Walk-through of a computational minibinder design run against an actinomycete lipase

The target is a lipase from Actinomycetes.

Target sequence: MSAQSASAQTTESAAAAQNPVIFVHGYGGAADDVSAIKQSFLDAGYSADQIHSLDFPNEQVNETTAQQLSTTVNSVLTQSGASKVDVIGFSMGSLSSRYYLKNLGGTAKVEHFASIAGANHGTASANWCWIITSDKACPQMAPGSTFLKNLNADDETPGTTTQYATWASHSDGTISPPESIQLEGAANHWTAEDTDHVGTLTNPAVQRDVIAFFGAAG

Starting binder sequence: QLPKLTSAENFELTLETIARYRAGEITFDELEAALKALKKAATYKTPEDRRKADEYYRDLEGFFAMARQ

Structure prediction before any mutation:
């Protein structure tokens, strides 16, 4: 067997070991928010076609976004030939993603779920939503909402084959209290340094930890 | 720029400013700036009123941080 053949096989096997990644942005965000993490994934050996970002309207309710995530996962699996994807949910994107995992069969298709500054048990900041806005998504993050009660009932980290992890900053400033970010059954992390809400997403140490959690080689 | 306001005056102006935003009369940036000015102008009769207002403004500031991602 030639050295070229062995090298090509090794490279192909390493690429196939990395699941495609789908980023789900938060309230007020956009698909291009994936740019905050993309270079770290490329530097870790991901190719650009393995990194996907869900494109959806900012004010769209989480259930609808979860349906789009389901469709996107199926398309990515078919296109890539992978058996599983990894998902990053940022902020409200963690709620959309968890709805998919819990209610739309996502645990069969997602190997790792990373929640970065996720509004997993809501935020007191969202109590202002229905006073200031008329959209339906923002109030879903209000503590005690029917959406959160249903999402968090019984098992916050469903399935036996999906692994869950969270990253939170004590200084988040948007998710109040920041303990709301943690999930029972997940590997929960506090950032070593104080970051604000978006700062947790852009934090190089958090990005490195997420990549390691997905099992990617540096 | 705003005169000192009682808690009641501050709350009424806050709701009016939000209503103007919802009506499309001011932008989101203008809303945030106006609410910051109202926070600065507020006065409180009691420490309890101040504590309630501090929570109110913390949550409001968090809302703007959330919405601006």
């Amino acid at each position: 067997m030639s050295a070229q053949s062995a090298s090509a096989q090794t490279t192909e096997s390493a690429a196939a070991a990395q699941n495609p990644v789908i980023f789900v942005h938060g309230y007020g965000g956009a698909a291009d928010d994936v740019s905050a993490i993309k270079q770290s994934f490329l530097d870790a050996g991901y190719s650009a076609d393995q990194i996907h970002s869900l494109d959806f309207p900012n004010e769209q309710v989480n259930e609808t976004t979860a349906q789009q995530l389901s469709t996107t996962v199926n398309s990515v699996l078919t296109q890539s030939g992978a058996s599983k994807v990894d998902v990053i949910g940022f902020s409200m994107g963690s709620l959309s993603s968890r709805y998919y995992l819990k209610n739309l069969g996502g645990t069969a298709k997602v190997e790792h779920f990373a929640s970065i500054a996720g509004a997993n048990h809501g935020t007191a900041s969202a109590n202002w939503c229905w006073i200031i806005t008329s959209d339906k998504a923002c109030p879903q993050m209000a503590p005690g909402s029917t959406f959160l009660k249903n999402l968090n009932a019984d098992d916050e980290t469903p399935g036996t084959t999906t692994q869950y992890a969270t990253w939170a900053s004590h200084s988040d400033g948007t998710i109040s209290p920041p303990e709301s970010i943690q999930l029972e059954g997940a590997a929960n992390h506090w950032t070593a340094e104080d970051t604000d809400h978006v700062g947790t997403l852009t934090n190089p140490a958090v990005q490195r930890d997420v990549i390691a959690f997905f099992g990617a080689a540096g | 720029q705003l005169p000192k306001l009682t808690s009641a005056e501050n709350f009424e102006l806050t709701l009016e400013t939000i209503a103007r935003y919802r009506a499309g009369e001011i932008t989101f940036d203008e809303l945030e700036a106006a609410l910051k000015a109202l926070k600065k102008a507020a006065t409180y009769k009691t420490p309890e009123d101040r504590r309630k207002a501090d929570e109110y403004y913390r949550d409001l500031e968090g809302f703007f941080a959330m919405a601006r991602q």

Every structure, contact and outcome described here was computed, not measured in a laboratory.

1. The first round combined K4P, A65R and M66L, and the calculation favored the set over the starting design. All three mutations were carried forward. Binder residue 4, in a loop, had no lasting contact with the target before or after. Near the end of helix 3, Ala65 had only grazed the target's Thr174, whereas Arg65 lay against it and its side chain hydrogen-bonded to the backbone of Gly173. Next to it, Leu66 kept Met66's contacts with Met141 and Thr174 but gave up the one with Tyr27. A likely contribution came from the longer, polar arginine, which could form a hydrogen bond that alanine's side chain cannot.

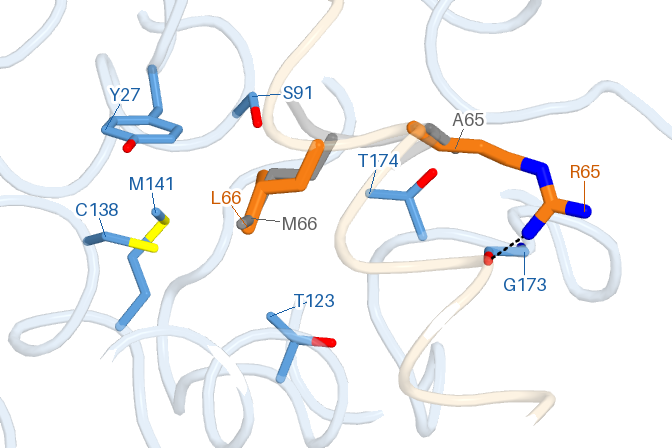
Close-up of M66L and A65R, with the old side chains in gray, the new ones in orange and target residues including Tyr27, Met141, Gly173 and Thr174 in blue. Each close-up shows one of several predicted models, with close polar atoms joined by dashes; a bond that most other predictions lack is treated as absent in the text.

2. Next came E16P in helix 1, K39Y in helix 2 and R68K in helix 3. This set too was favored by the calculation, and it joined the best design so far. None of the three positions had a lasting contact with the target, either before or after. The differences appeared elsewhere on helix 1: the binder's Phe11 now rested on the target's Trp128 and Ile131, and Ile18 touched Trp128. The contacts do not show how the mutations produced those shifts, so the cause stays open.

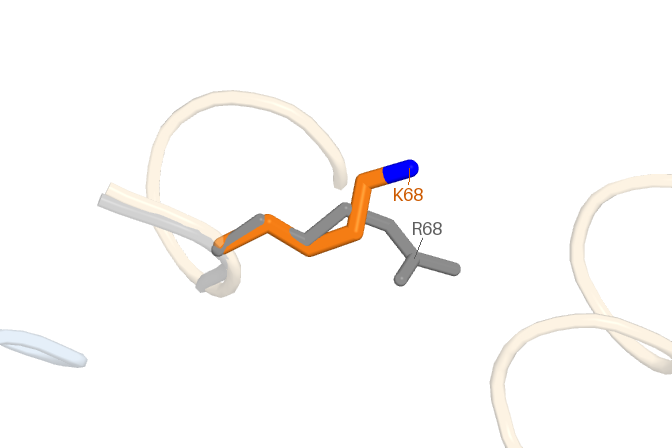
Close-up of R68K, where no target residue is close enough to be drawn.

3. The third round joined L15A and R22Q in helix 1 with F63I in helix 3. The calculation strongly disfavored the set, and it was dropped. Phe63 had sat among the target's Trp128, Cys129, Ile132, Thr133 and Cys138; Ile63 lost the last two and gained Ser125. Arg22 had hydrogen-bonded to the backbone of Ile131, Ile132 and Thr133, while Gln22 bonded only to that of Trp130. Leu15's marginal touch on Ile131 vanished with alanine. Isoleucine's smaller, non-aromatic side chain may have filled the Phe63 site less well, but the round cannot separate that from the other two changes.

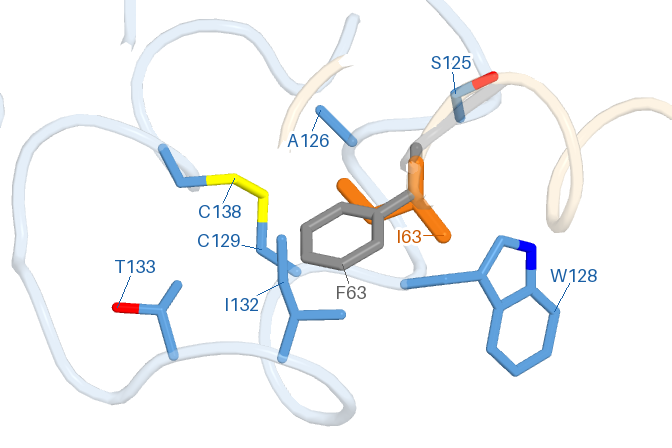
Close-up of F63I beside the target's Ser125, Trp128, Cys129, Ile132, Thr133 and Cys138.

4. N10M, K40Q, Y56M and D59L were tried together, and the calculation favored them. All four were carried forward. Positions 10 and 40 had no lasting contact with the target in either version. On helix 3, Met56 kept both of Tyr56's interactions with Trp128: contact, and a hydrogen bond from the binder's backbone. Asp59 had rested on the target's Ala124; Leu59 did so as well, and added contact with Ser125 and a backbone hydrogen bond to it. Replacing a charged side chain with a nonpolar one beside alanine plausibly helped.

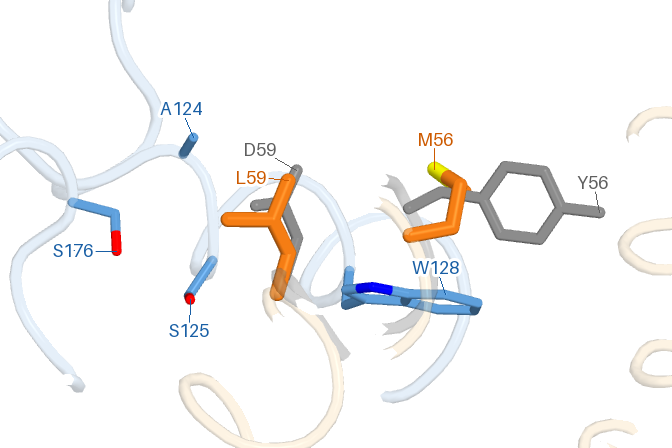
Close-up of D59L and Y56M beside the target's Ala124, Ser125, Trp128 and Ser176.

5. Against this new best design so far, the next set was I18Y, Y21V and L59T. It was strongly disfavored by the calculation and not kept. Tyr18 held on to Ile131 and Ile132 and even added Trp128. Val21, however, only skimmed Ile132, where Tyr21 had been in firm contact. Thr59 stayed on Ala124 and hydrogen-bonded to Trp128, but lost Ser125. One possible reason is that valine is smaller than tyrosine and covered less of the target's isoleucine.

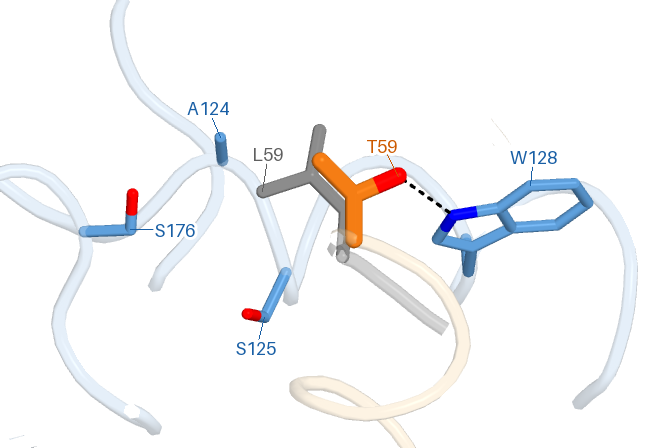
Close-up of L59T beside the target's Ala124, Ser125, Trp128 and Ser176.

6. L59D, R65A and L66M returned three helix 3 positions to their starting residues. The calculation disfavored the set, so the best design so far stood. Asp59 kept Ala124 but lost both interactions with Ser125. Ala65 gave up arginine's hydrogen bonds to Thr174 and the backbone of Gly173, leaving a faint touch on Thr174. Met66 regained Tyr27 while keeping Met141 and Thr174. The result agrees with rounds 1 and 4, and the loss of arginine's polar reach is a reasonable suspect.

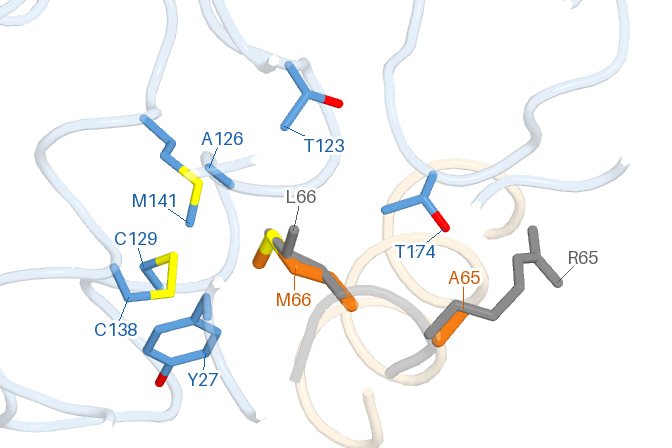
Close-up of L66M and R65A beside target residues including Tyr27, Met141 and Thr174.

7. This round tested R22S, G62K and R65V. The verdict was strongly disfavored, and the set was discarded. Lys62, on helix 3, did make new interactions, lying against the target's Gly173 and hydrogen-bonding to Ser176. Meanwhile Ser22 merely brushed Ile132 and lost arginine's hydrogen bond to the backbone of Thr133, and Val65 lost both of Arg65's hydrogen bonds. Serine and valine are much shorter than arginine, which may be why the lysine's gains did not make up the difference.

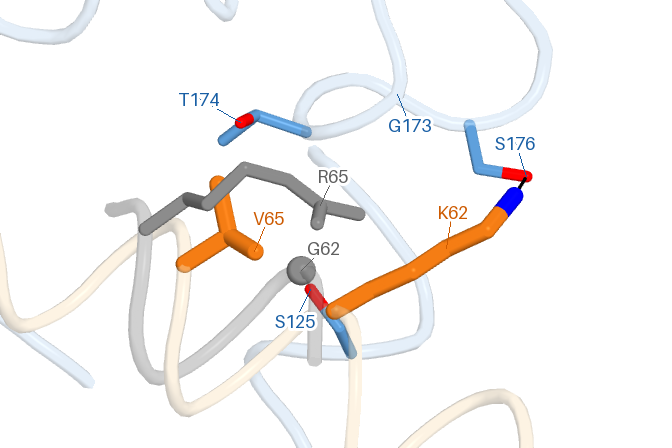
Close-up of G62K and R65V beside the target's Ser125, Gly173, Thr174 and Ser176.

8. F28Y in helix 2, R58Q in helix 3 and Q69N in the final loop came next. The calculation disfavored them together, and none was carried forward. Phe28's slight touch on the target's Ile132 disappeared with tyrosine. Arg58 had hydrogen-bonded to Ser176; Gln58 only grazed Ser125. Gln69 had bonded to Ser91 and to the backbone of Tyr27, whereas Asn69 rested on Gly26 without either bond. Both glutamine at 58 and asparagine at 69 are shorter than what they replaced, which could account for the lost hydrogen bonds.

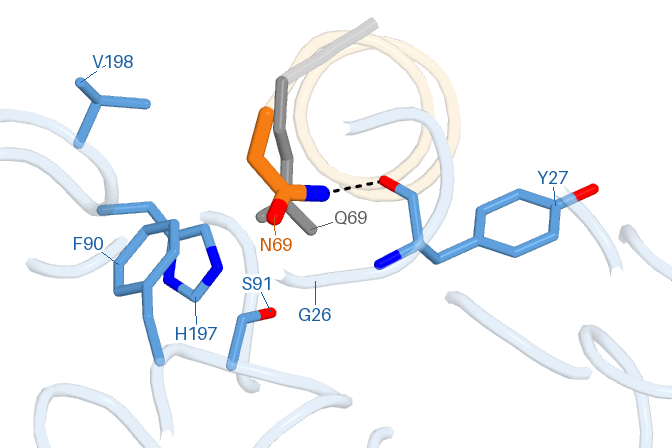
Close-up of Q69N beside target residues including Gly26, Tyr27 and Ser91.

9. With T14F, R22D and L59F, the calculation returned a strongly disfavored result, and the best design so far was retained. Phe14 moved from a light touch to full contact with the target's Trp128, and Phe59 added Ser176 to leucine's contacts. Asp22 fared differently, barely reaching Ile131 and Thr133 and making no hydrogen bond. Ile18 and Tyr21 also lost Ile132. Swapping a long positive side chain for a short negative one at position 22 is a plausible source of trouble, though the round does not isolate it.

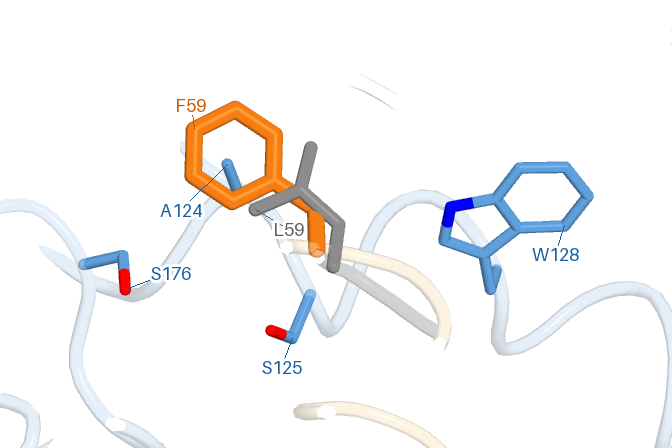
Close-up of L59F beside the target's Ala124, Ser125, Trp128 and Ser176.

10. R22Q returned, this time with F28V and A67F. The set was disfavored by the calculation and left out. Gln22 hydrogen-bonded to the backbone of the target's Ile131 and Ile132, but lost arginine's contact with Ile132 and its bond to the backbone of Thr133. Val28 no longer touched Ile132. Phe67, on helix 3, kept Tyr27 and gained Thr133, a residue that Phe63 then lost. The larger side chain at 67 may simply have displaced its neighbor's contact.

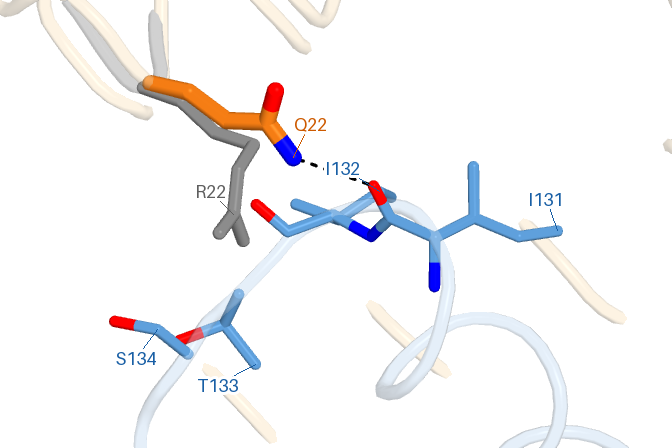
Close-up of R22Q beside the target's Ile131, Ile132, Thr133 and Ser134.

11. Four helix 3 mutations, M56F, L59Y, L60R and R65S, were made at once. The calculation disfavored the group, and it went no further. Phe56 kept its backbone hydrogen bond to the target's Trp128 but lost side-chain contact. Tyr59 retained leucine's interactions with Ala124 and the backbone bond to Ser125, and added Ser176. Arg60 still lay on Trp128, as Leu60 had. Ser65 held Thr174 but lost the bond to the backbone of Gly173. Serine's shorter side chain fits that last loss, but no single mutation can be blamed.

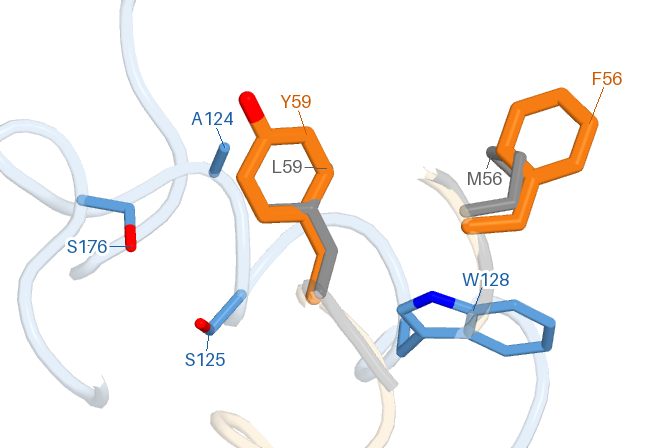
Close-up of L59Y and M56F beside the target's Ala124, Ser125, Trp128 and Ser176.

12. Y21N, F63S and Q69R followed, and the calculation strongly disfavored them. The best design so far was unchanged. No reliable placement on the target emerged, so the new contacts cannot be read. What was at stake is clear from the old ones: Tyr21 on Ile132, Phe63 in its pocket of residues around Trp128 and Cys129, and Gln69 bonded to Ser91 and the backbone of Tyr27. Exchanging two aromatic side chains for small polar ones probably removed much of the nonpolar contact.

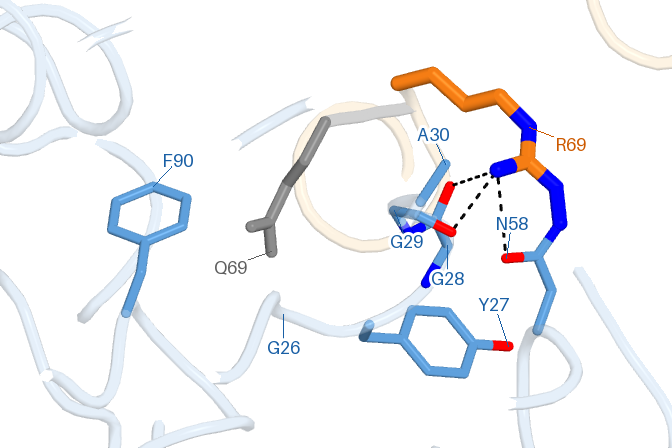
Close-up of Q69R beside target residues including Gly26, Tyr27 and Phe90.

13. I18T, R58I, G62P and A67I were combined next. They were strongly disfavored by the calculation and were not adopted. Thr18, Pro62 and Ile67 all kept their predecessors' contacts. Ile58 lost arginine's hydrogen bond to the target's Ser176, as expected for a nonpolar side chain. Elsewhere, Phe11 came away from Trp128 and Leu59 lost its backbone bond to Ser125. Because contacts at three of the four mutated positions looked unchanged, they explain the size of the drop only in part.

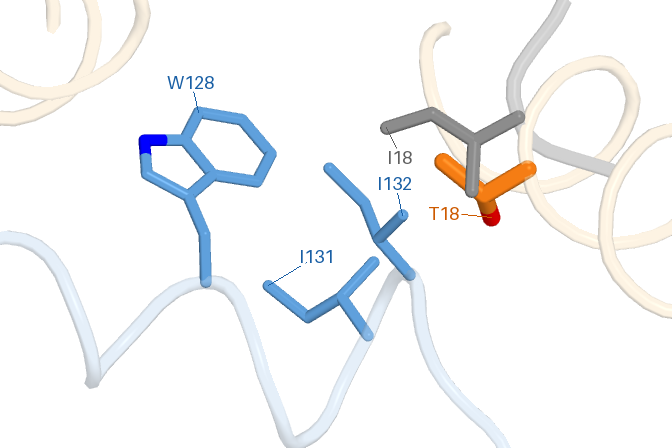
Close-up of I18T beside the target's Trp128, Ile131 and Ile132.

14. Y21V, M56V, R58D and L66F made up this round. The calculation strongly disfavored the set, and it was rejected. Again the binder had no dependable predicted placement, so contacts after the change are unknown. Before it, Tyr21 touched the target's Ile132, Met56 touched Trp128, Arg58 hydrogen-bonded to Ser176, and Leu66 lay against Met141 and Thr174. Position 58 also switched from positive to negative charge, which may have hurt, but four simultaneous mutations leave the cause unresolved.

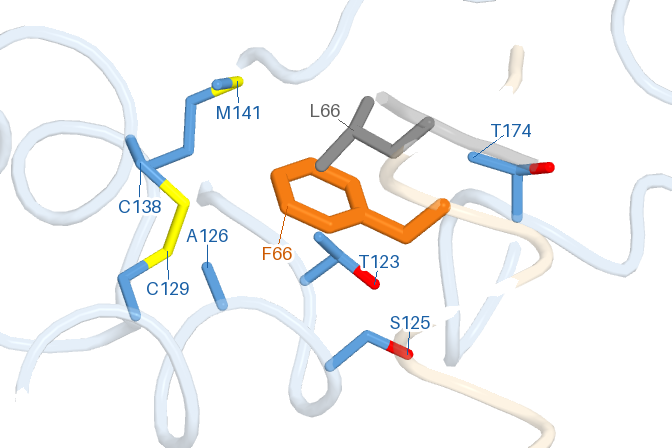
Close-up of L66F beside target residues including Cys138, Met141 and Thr174.

15. R22L, Y39F and L60Q were tested together, with a strongly disfavored outcome; the best design so far remained in place. Leu22 only grazed Ile131 and Ile132 on the target and lost the hydrogen bond to the backbone of Thr133, since leucine's side chain cannot form one. Phe39 lost tyrosine's faint touch on Trp128. Gln60 stayed on Trp128, yet Met56 lost its backbone bond to that residue.

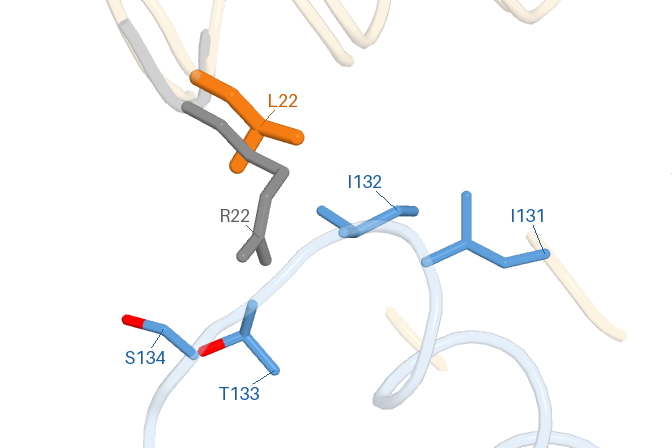
Close-up of R22L beside the target's Ile131, Ile132, Thr133 and Ser134.

16. F11V, R58Y and L66R were strongly disfavored by the calculation, and the set was abandoned. The binder was predicted to sit differently on the target, so contacts cannot be compared one for one. In the new placement, Val11 lay on Ala124 and Trp128, Tyr58 had no lasting contact, and Arg66 lay on Tyr27 and Ile132. A charged arginine in leucine's nonpolar place may have disturbed the original arrangement.

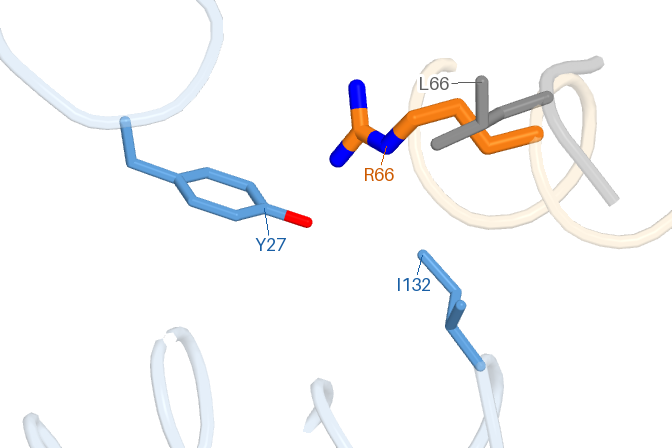
Close-up of L66R, with the old binder laid onto the new placement, beside the target's Tyr27 and Ile132.

17. I18W, R22N, L59S and L66M came next. The calculation strongly disfavored them, and none was retained. Trp18 added the target's Trp128 to isoleucine's contacts, and Met66 touched more residues than Leu66 had. Asn22 hydrogen-bonded to the backbone of Ile131 and Thr133 but lost contact with Ile132. Ser59 bonded to Trp128 while losing Ala124 and Ser125. Serine's small, polar side chain was perhaps a poor substitute for leucine there; extra contacts elsewhere did not rescue the set.

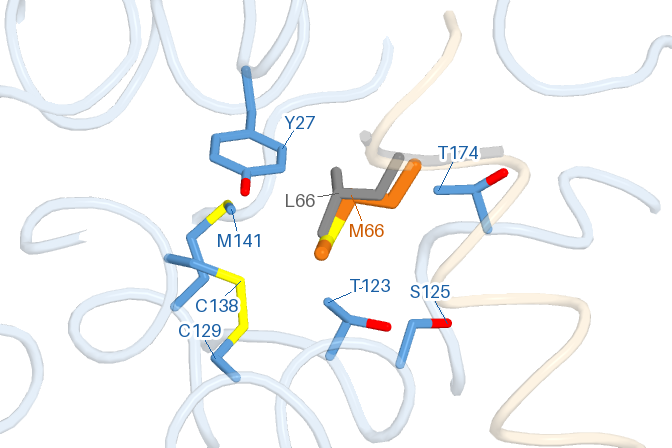
Close-up of L66M beside target residues including Tyr27, Ser125, Met141 and Thr174.

18. L60M, F63H and R65Q formed another helix 3 set. It was strongly disfavored by the calculation, so the best design so far stayed as it was. Met60 remained on the target's Trp128. His63 kept Trp128, Cys129 and Ile132 but lost Ser125, Thr133 and Cys138. Gln65 held its hydrogen bond to Thr174 but lost the one to the backbone of Gly173. Histidine is aromatic but more polar than phenylalanine, which may suit these surroundings less well.

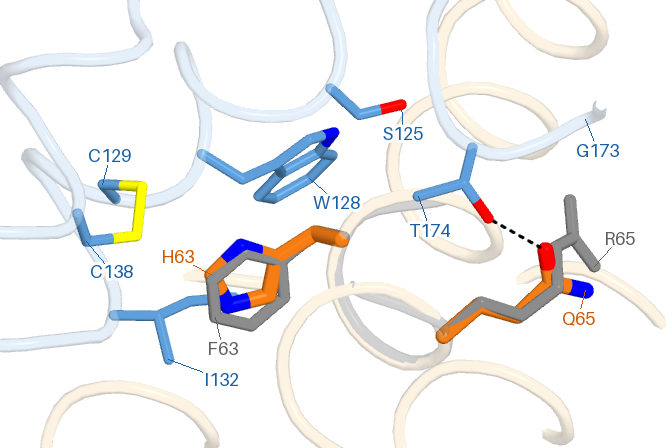
Close-up of F63H and R65Q beside target residues including Trp128, Cys129, Ile132, Gly173 and Thr174.

The best design overall was the one reached in round 4. It carries K4P, N10M, E16P, K39Y, K40Q, Y56M, D59L, A65R, M66L and R68K, and the calculation strongly favored it over the start.

Final binder sequence: QLPPLTSAEMFELTLPTIARYRAGEITFDELEAALKALYQAATYKTPEDRRKADEMYRLLEGFFRLAKQ

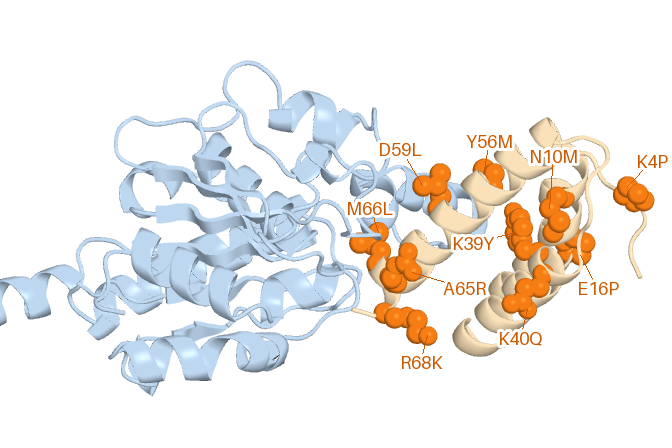
The whole final complex, with the target in pale blue, the binder in pale orange and the side chains that differ from the start as orange spheres.

What this target wants from a binder, according to the predictions, is a nonpolar core with polar contacts at its edges. At the center, the predictions favor phenylalanine at binder position 63, facing the target's Trp128, Cys129, Ile132 and Cys138; sets with isoleucine, serine or histidine there all fell far behind. Helix 1 supports it with Phe11, Ile18 and Tyr21 against Trp128, Ile131 and Ile132. Leucine at 59, 60 and 66 and methionine at 56 complete the nonpolar surface, and every set that replaced one of them in the best design was disfavored.

Around that core, long side chains able to hydrogen-bond look valuable: Arg22 toward the backbone of Thr133, Arg58 toward Ser176, Arg65 toward Gly173 and Thr174, and Gln69 toward Tyr27 and Ser91. Every replacement tried at these four positions in the best design belonged to a disfavored set. The predictions advise against shortening them or, at 22 and 58, reversing their charge.

Two cautions apply. Mutations were always tested in groups, so these preferences are patterns, not isolated effects. And added contacts did not guarantee a better result: Trp18, Phe14 and Lys62 all gained some in sets that were strongly disfavored.